# Reshaping a minibinder for phosphoserine aminotransferase

The target is phosphoserine aminotransferase from Chromadorea: MTNKKINFGAGPAKIPEAVMEKAAREFLVYGNSGVSILEMSHRSADFTAIIKEAEKLMREEMSIPNEFEVLFMQGGGTGQFAAIPMNIGRGKTSADYAVTGTWSDKAAKEAEKYIDIHKVFTPTKPYVTIPAYNSWERSKDAAYLYYCSNETVHGIEFHTPPETHADVPLVADISSNFLSRPFDFTGHGIVFGGTQKNLGAAGLTVALVRKDLIGHENRHCPSILSYKEMHANNSVYNTPSVYGIYITKLVLEWIRDGGGVDKLFATNQEKSRLVYDVIDSSNGYFSCPVDAGHRSHMNVPFRIGGGDEALEATFLKGATERGMIGLKGHRSVGGIRASLYNAVTLEETRALVDYMNEFEAANRK

The starting binder: EDDLSPFQRLYVAARRVLRARRAARDARGDDDDDDDDPDEDELEDLLDELIEDDDGEMDGALTNRIMRAMERLMARS

The two are predicted to dock like this:
């Protein structure tokens, strides 16, 4: 690696060094195939082995129940905002949505093209909390209840799944906390995420779909978004993102070799705690807008000097000078956002913490 | 304000433009996602260039692009 930076970007995110090194070694010629991964036939025995191993590792690392299928969907996670109502609307008139931030809002707006949307609570800006589950208005006849497990933009995370009626499946977008902690599949029908945060490169989505929900597609569901068609073709309905699936396989091997999801979770808790401890012990110099009970382990937003944008600009510039990039907050929030995804090391997180302390000491009045 | 560097002044000015547009949408009760505004996206990308260029100099061409992007957004009021 030439001029190495610490990448705190929210997506496309850092990929583990070991994964990038292996990908580089295999880039020109994969094993004994005589070709690059980029040239590999999606019908070859080599690719069949790659995608089967990716599925196997996914099942093992997430403890995916046998009643779920693992589908490698083409395109980013936003395609699932449309696919979900078209695949599992099942003749229901409406679906329940928990809108807790930008990504769940986008999901609801797209789904509204295909099914009526019932918001289980009135969303209130700024997005800083999740309303208590017992206050939610849930529909017995909803096709599903949709929630975004971690709002990348706002740093709001569901630490436990919401509850709904027994016959209503949960749909979870886990794009920005995929494999960051153990996942509880109880009550879920779909669990999905784009791969550009914790699982590899952009352009691929993993969808975990309960088998009994496959095969009910709306007549107008495009084949590339059909869980039935993708399942029937082992996720090879078209010429897929061969390289994307390969990188995802390498990331999954890295997770396994590093001790699995339980060890990642312990590390992720420590990384986020280090940053939140600096914020919370700063007597208001740093501040996180998110309610303490809903703070993300993955995306840590904070303001400096109560939202002093000149201080925040100086902070961001100084971070760049120290080799730390990707810290500018989303435009709807402002300030700083540190994305501490699985590949961001504890040592890299300590570098940020050291800088935060140094910055406070130098600039606090 | 008199103590701000040229870099800080440009960044703060750009942030003020972006906040004003969000406030106007919120005041109308408009639920439209501001992430779909290509002119706001351009300004945000230019701000990323401004803060993540680690050579320490303010680029006159980048400054002009940022100024034009802000002017475009203000003209759409």
């Amino acid at each position: 690696m030439t001029n190495k930076k610490i990448n705190f970007g929210a997506g496309p995110a850092k990929i583990p060094e070991a994964v990038m090194e292996k990908a580089a070694r295999e880039f020109l010629v994969y094993g004994n195939s005589g070709v690059s991964i980029l040239e590999m036939s999606h019908r070859s025995a080599d690719f069949t082995a790659i995608i089967k191993e990716a599925e196997k590792l996914m099942r093992e690392e997430m403890s995916i129940p046998n009643e779920f299928e693992v589908l490698f969907m083409q395109g980013g996670g936003t395609g699932q905002f449309a696919a979900i109502p078209m695949n599992i609307g099942r003749g229901k008139t409406s679906a329940d949505y928990a809108v807790t931030g930008t990504w769940s809002d986008k999901a609801a707006k797209e789904a509204e093209k295909y099914i009526d949307i019932h918001k289980v609570f009135t969303p209130t800006k700024p997005y800083v909390t999740i309303p208590a589950y017992n206050s939610w208005e849930r529909s017995k006849d909803a096709a599903y209840l949709y929630y975004c497990s971690n709002e990348t933009v706002h740093g709001i995370e569901f630490h436990t799944p919401p509850e709904t009626h027994a016959d209503v499946p949960l749909v979870a977008d886990i794009s920005s906390n995929f494999l960051s902690r153990p996942f509880d599949f109880t009550g879920h029908g779909i669990v999905f995420g784009g791969t550009q945060k914790n699982l590899g490169a952009a352009g691929l989505t993993v969808a975990l779909v309960r088998k009994d929900l496959i095969g009910h597609e709306n007549r107008h569901c495009p084949s590339i978004l059909s869980y039935k068609e993708m399942h029937a073709n082992n996720s090879v309905y078209n010429t897929p993102s061969v390289y994307g699936i390969y990188i995802t396989k390498l990331v999954l091997e890295w997770i396994r070799d590093g001790g699995g999801v339980d060890k990642l979770f312990a590390t992720n808790q420590e990384k986020s705690r280090l940053v939140y401890d600096v914020i919370d012990s700063s007597n208001g110099y740093f501040s996180c807008p998110v309610d303490a009970g809903h703070r993300s382990h993955m995306n840590v937003p904070f303001r400096i000097g109560g939202g002093d944008e000149a201080l925040e600009a100086t902070f961001l510039k100084g971070a760049t000078e120290r080799g730390m990039i990707g810290l500018k907050g989303h435009r709807s929030v402002g300030g700083i956002r540190a994305s501490l995804y699985n590949a961001v090391t504890l040592e890299e997180t300590r570098a940020l913490v050291d800088y935060m302390n140094e910055f406070e000491a130098a600039n606090r009045k | 304000e008199d103590d701000l560097s040229p870099f800080q002044r440009l960044y703060v000015a750009a942030r003020r433009v972006l906040r004003a547009r969000r406030a106007a949408r919120d005041a109308r009760g408009d639920d439209d996602d501001d992430d779909d505004d290509p002119d706001e996206d351009e300004l945000e990308d230019l701000l990323d260039e401004l803060i993540e260029d680690d050579d320490g100099e303010m680029d006159g061409a980048l400054t002009n692009r940022i100024m034009r992007a802000m002017e475009r957004l203000m003209a759409r009021s």

All structures and outcomes here are computer predictions, and none has been measured in a lab.

## Helix 1 and its neighbours

The first variant combines V12->R, R15->F and E44->Q. In the starting design, our reference, V12 rests against target E309 and A310, while R15 forms a salt bridge with target E309 and a hydrogen bond to the backbone of target R331. On helix 2, E44 pairs with target K328 and leans on R331.

The trio is predicted to impair binding severely, leaving no reliable pose. Losing both salt bridges while crowding a small side chain's space could explain this, though the effects can't be separated.

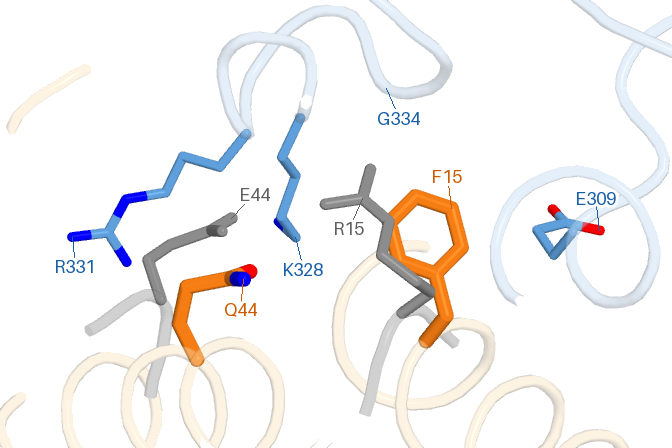
R15->F and E44->Q near target E309, K328 and R331, with old side chains in gray, new ones in orange and target residues in blue. Here and below, any dashes link polar atoms that lie close in one sampled model; some don't hold up in repeat predictions, and the text doesn't count them.

Next come S5->T, Q8->E and D54->A. S5 has no lasting target contact, Q8 hydrogen-bonds to target T314 and the A310 backbone, and D54 pairs with target K5.

This variant scores level with the reference and is set aside. E8 keeps the T314 bond but loses A310, as might be expected without an amide to donate a hydrogen bond. T5 and A54 make no steady contacts, so the K5 salt bridge looks dispensable.

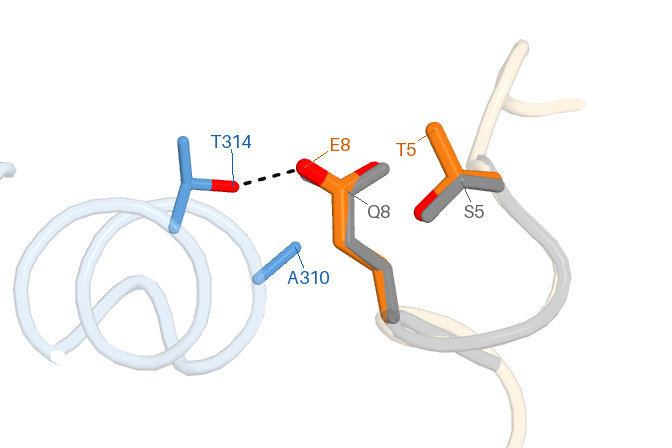
Q8->E and S5->T, shown with target A310 and T314.

## The binder's acidic loops

D33->Y replaces a loop aspartate paired with target K106. It comes with D55->T, at a loop position without a regular partner.

The pair is expected to enhance affinity and becomes the reference. Y33 lies against target D105, K106 and K109, while T55 stays free. Elsewhere, binder Y11 reaches target L316 and binder L47 meets target K328. A ring covering the lysines' hydrocarbon stems may be worth more than an exposed salt bridge, although T55 could also contribute.

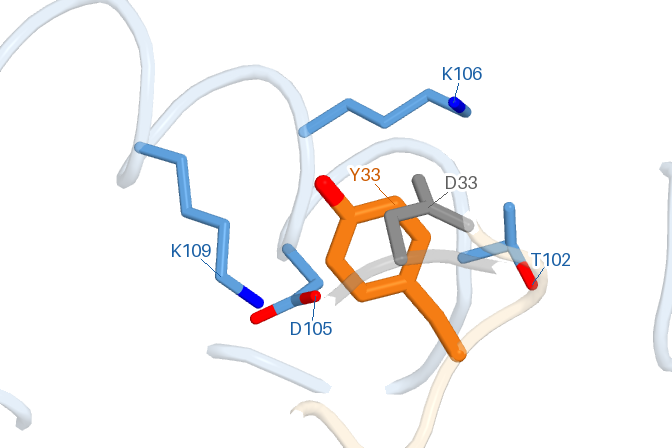
D33->Y near target D105, K106 and K109, with the old binder laid onto the new pose.

## Helices 1 and 2 along the target surface

Q8->R and L47->N alter both helices. Q8 bonds to target A310 and T314, and L47 sits against target K328.

The result is a far poorer predicted binder, with no dependable placement. Arginine may be too long for the glutamine's site, and asparagine offers little nonpolar surface to the lysine's stem. Either could be responsible.

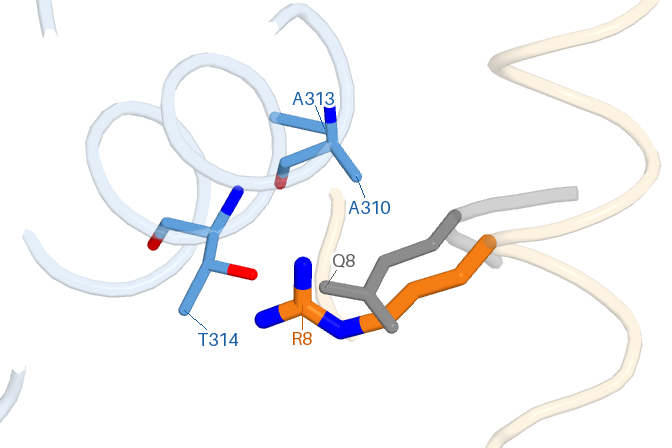
Q8->R near target A310, A313 and T314, with the variant laid onto the reference pose.

With Y11->Q and R15->H, the changes stay on helix 1. Y11 covers target A313 and L316, and R15 links target E309 with the R331 backbone.

These swaps are expected to reduce affinity sharply, and the model finds no convincing arrangement. Glutamine probably covers the nonpolar patch poorly, while histidine is shorter than arginine and usually uncharged.

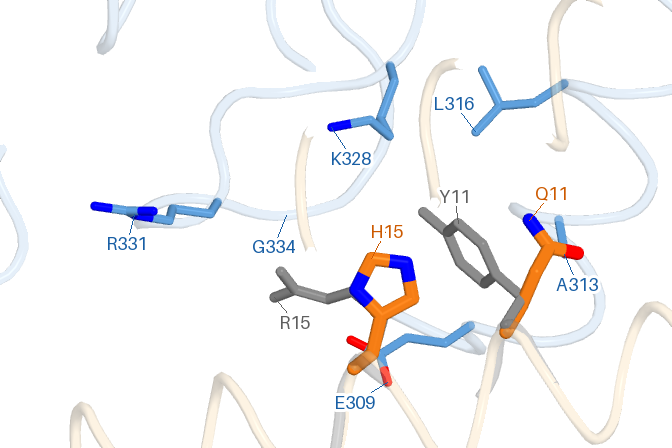
Y11->Q and R15->H near target E309, A313, L316 and R331, with the variant laid onto the reference pose.

D37->Y changes a loop residue that only grazes target R331. Its companion, D48->P, replaces a helix 2 residue that rests on target K328 and forms a salt bridge with it.

The variant scores far below the reference, and its pose is uncertain. Proline is the likelier cause, since it removes the charge and lacks the backbone NH that a helix needs.

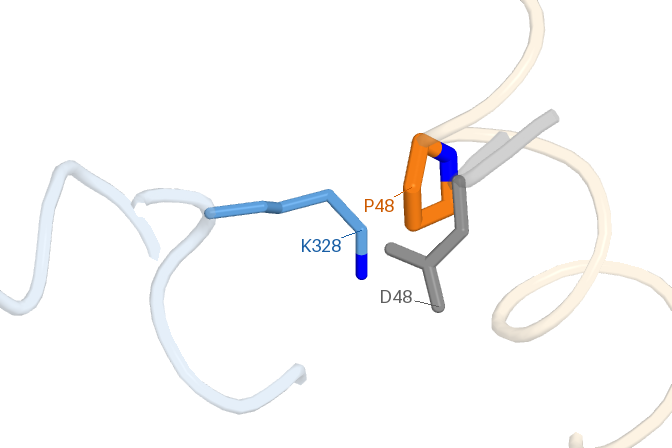
D48->P beside target K328, with the variant laid onto the reference pose.

F7->Y and E44->D are small chemical steps. F7 lies against target A313 and K317, while E44 pairs with target K328 and touches R331.

Together they are predicted to improve binding, and both carry forward. Y7 keeps the ring's packing and adds a hydrogen bond to the A313 backbone, and the shorter D44 retains both partners. Binder I51 also gains a backbone hydrogen bond to K317. The added hydroxyl is a plausible source of the gain, but neither swap is tested alone.

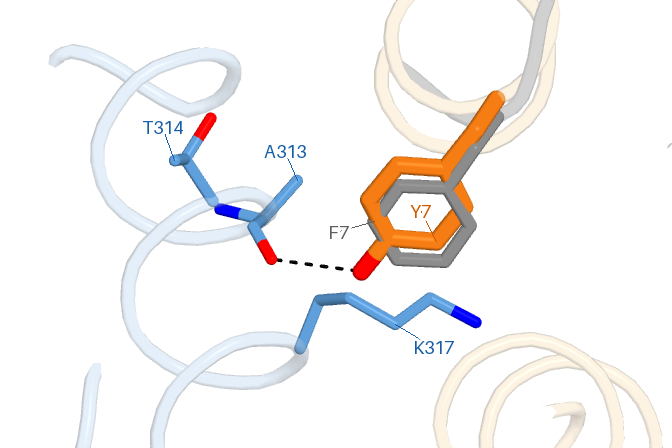
F7->Y beside target A313, T314 and K317.

## Around target K317, K328 and R331

D35->P and D54->A both fall in loops. In this reference, D35 touches target H330 and D54 has no steady partner.

Predicted affinity is essentially unchanged, so the reference stays. P35 makes a backbone hydrogen bond to target R331. A54 touches target K317 and bonds to it through the backbone, but binder L50 and I51 lose their own bonds to K317. The gains and losses may simply cancel.

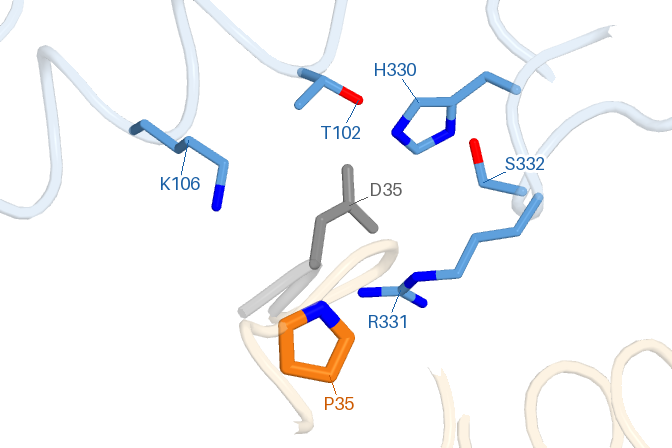
D35->P among target T102, K106, H330 and R331.

Another variant pairs D35->E with I51->E. D35 again starts beside target H330, while I51 nestles against target L316 and K328, its backbone bonded to K317.

This is expected to hurt badly, and no trustworthy pose emerges. D35->E is a mild change at a position that tolerates proline, so suspicion falls on putting a charge against L316.

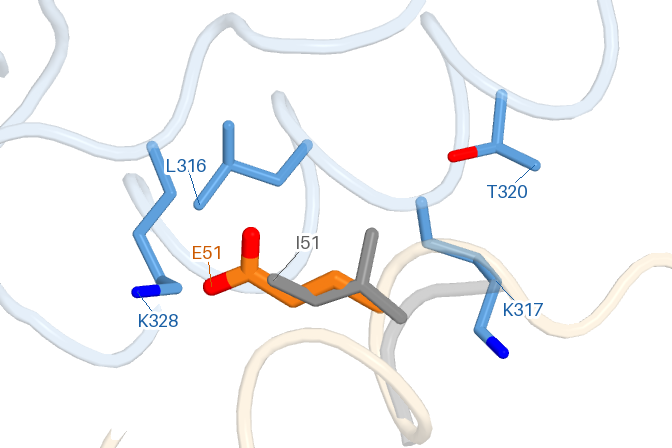
I51->E near target L316, K317 and K328, with the variant laid onto the reference pose.

L18->Y and L47->Y exchange leucines for rings. L18 just brushes target R331, and L47 lies along target K328.

The variant is a much poorer predicted binder. Y18 now packs against R331, but Y47 hardly reaches K328, and binder I51 loses its bond to target K317. Since asparagine at 47 also appears in a much weaker prediction, leucine's shape may matter there, though both tests include another swap.

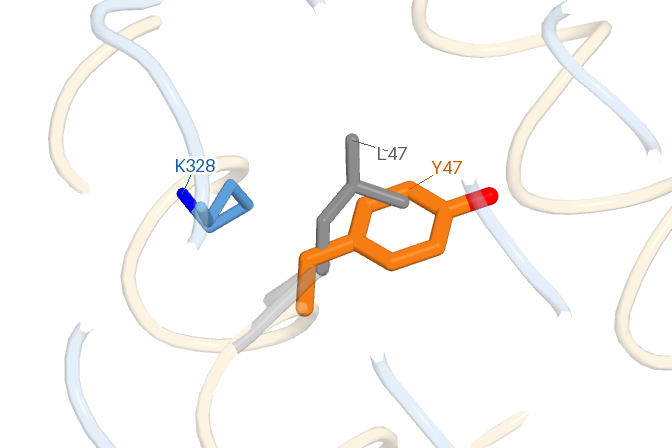
L47->Y beside target K328.

Now R15->N joins I51->L. R15 holds target E309 and the R331 backbone, and I51 contacts target L316, K317 and K328.

The combination scores well below the reference, a large drop. L51 preserves the packing on L316 and K328, with its backbone bond moving to target T320. N15 scarcely meets E309, and binder Y7 loses its contacts with target A313 and K317. The short, neutral asparagine seems the likelier cause, perhaps by letting helix 1 shift.

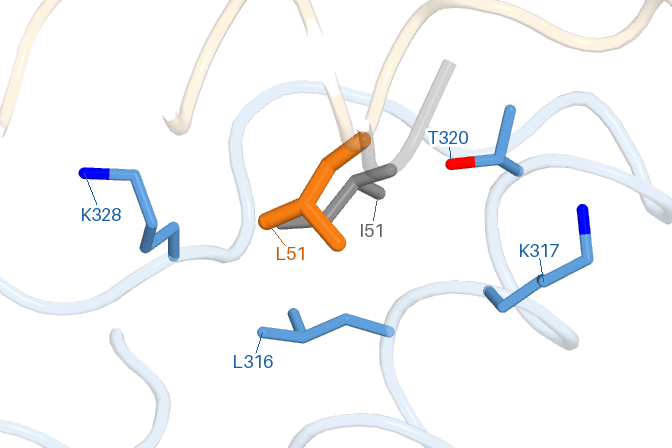
I51->L among target L316, K317, T320 and K328.

## Target R331 and the helix 1 site

R21->S, D41->I and E52->A remove charges. R21 has no steady target contact, D41 forms a salt bridge with target R331, and E52 only skims target T320.

The set is expected to help and becomes the new reference. I41 packs against R331, S21 remains free, and A52 still just skims T320. Nonpolar contact may suit an arginine that has other acidic partners nearby. Still, several contacts disappear elsewhere, and the interface doesn't clearly explain the gain.

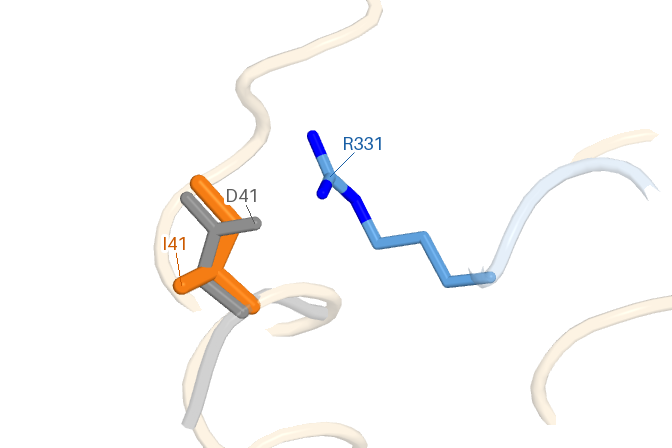
D41->I beside target R331.

Q8->E and D35->P return, accompanied by T63->V. Q8 bonds to target A310 and T314, D35 now bonds to target T102 and, through its backbone, to R331, and T63 on helix 3 has no regular partner.

Predicted binding holds about steady, and the swaps are not kept. E8 retains only T314, P35 retains the R331 bond, and V63 stays free. Binder D32 gains a salt bridge with target K109 but also nears the like-charged D105. Positions 8 and 35 again appear to accept these replacements.

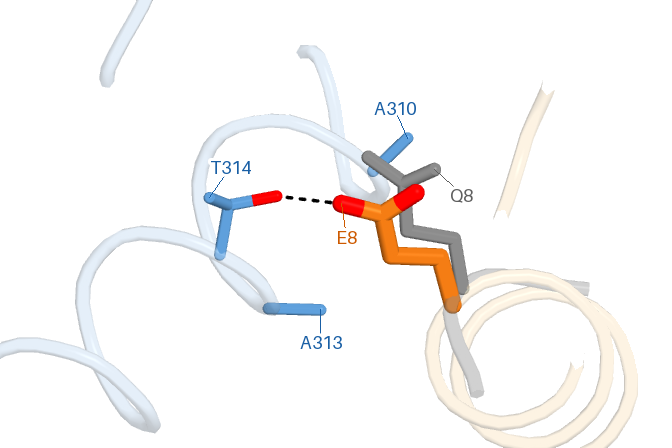
Q8->E beside target A310, A313 and T314.

R15->M is tried with D44->E, which restores the starting glutamate. R15 engages target E309 and the R331 backbone, while D44 pairs with target K328 and rests on R331.

This variant is predicted to impair binding greatly, even though E44 forms salt bridges with both K328 and R331. M15 still touches E309 but loses the salt bridge and the hydrogen bond. Because earlier references accommodate E44, the missing arginine is the main suspect: a long side chain alone seems insufficient.

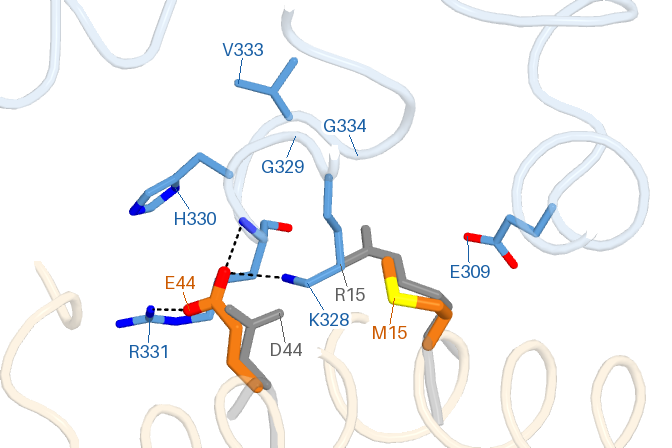
D44->E and R15->M around target E309, K328 and R331.

## The whole interface

The best design carries F7->Y, R21->S, D33->Y, D41->I, E44->D, E52->A and D55->T. It scores far above the start, with a confidently predicted interface.

Its sequence: EDDLSPYQRLYVAARRVLRASRAARDARGDDDYDDDDPDEIELDDLLDELIADDTGEMDGALTNRIMRAMERLMARS

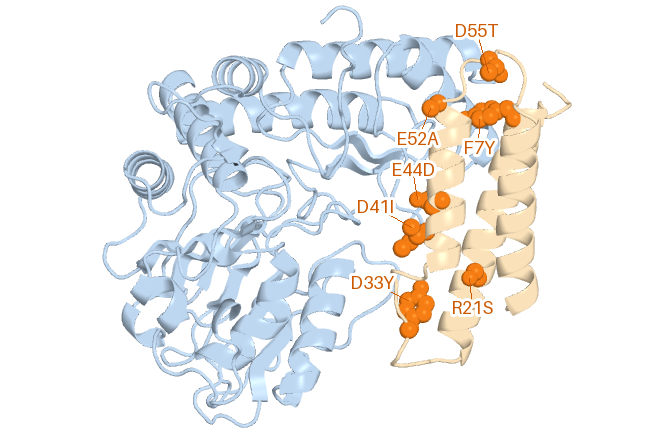
The final complex, with the target in pale blue, the binder in pale orange and side chains that differ from the start as orange spheres.

## What this target wants

On binder helix 1, the predictions favor arginine at 15, bridging target E309 and the R331 backbone. Every variant replacing it fares far worse, though each includes other swaps. They also favor tyrosines at 7 and 11 over target A313, L316 and K317, compact valine at 12, and glutamine or glutamate at 8 for target T314.

On helix 2, the favored pattern surrounds target K328 with both charge and nonpolar surface: aspartates at 44 and 48, leucine at 47 and isoleucine at 51. Isoleucine at 41 fits against target R331. Loop positions 35 and 54 look more forgiving, and Y33, although part of an improvement, is not among the final design's steady contacts.

The predictions argue against losing R15, putting proline in helix 2, or placing polar side chains at the packing positions 11, 47 and 51. Extra bulk at 8, 12 or 47 also looks risky.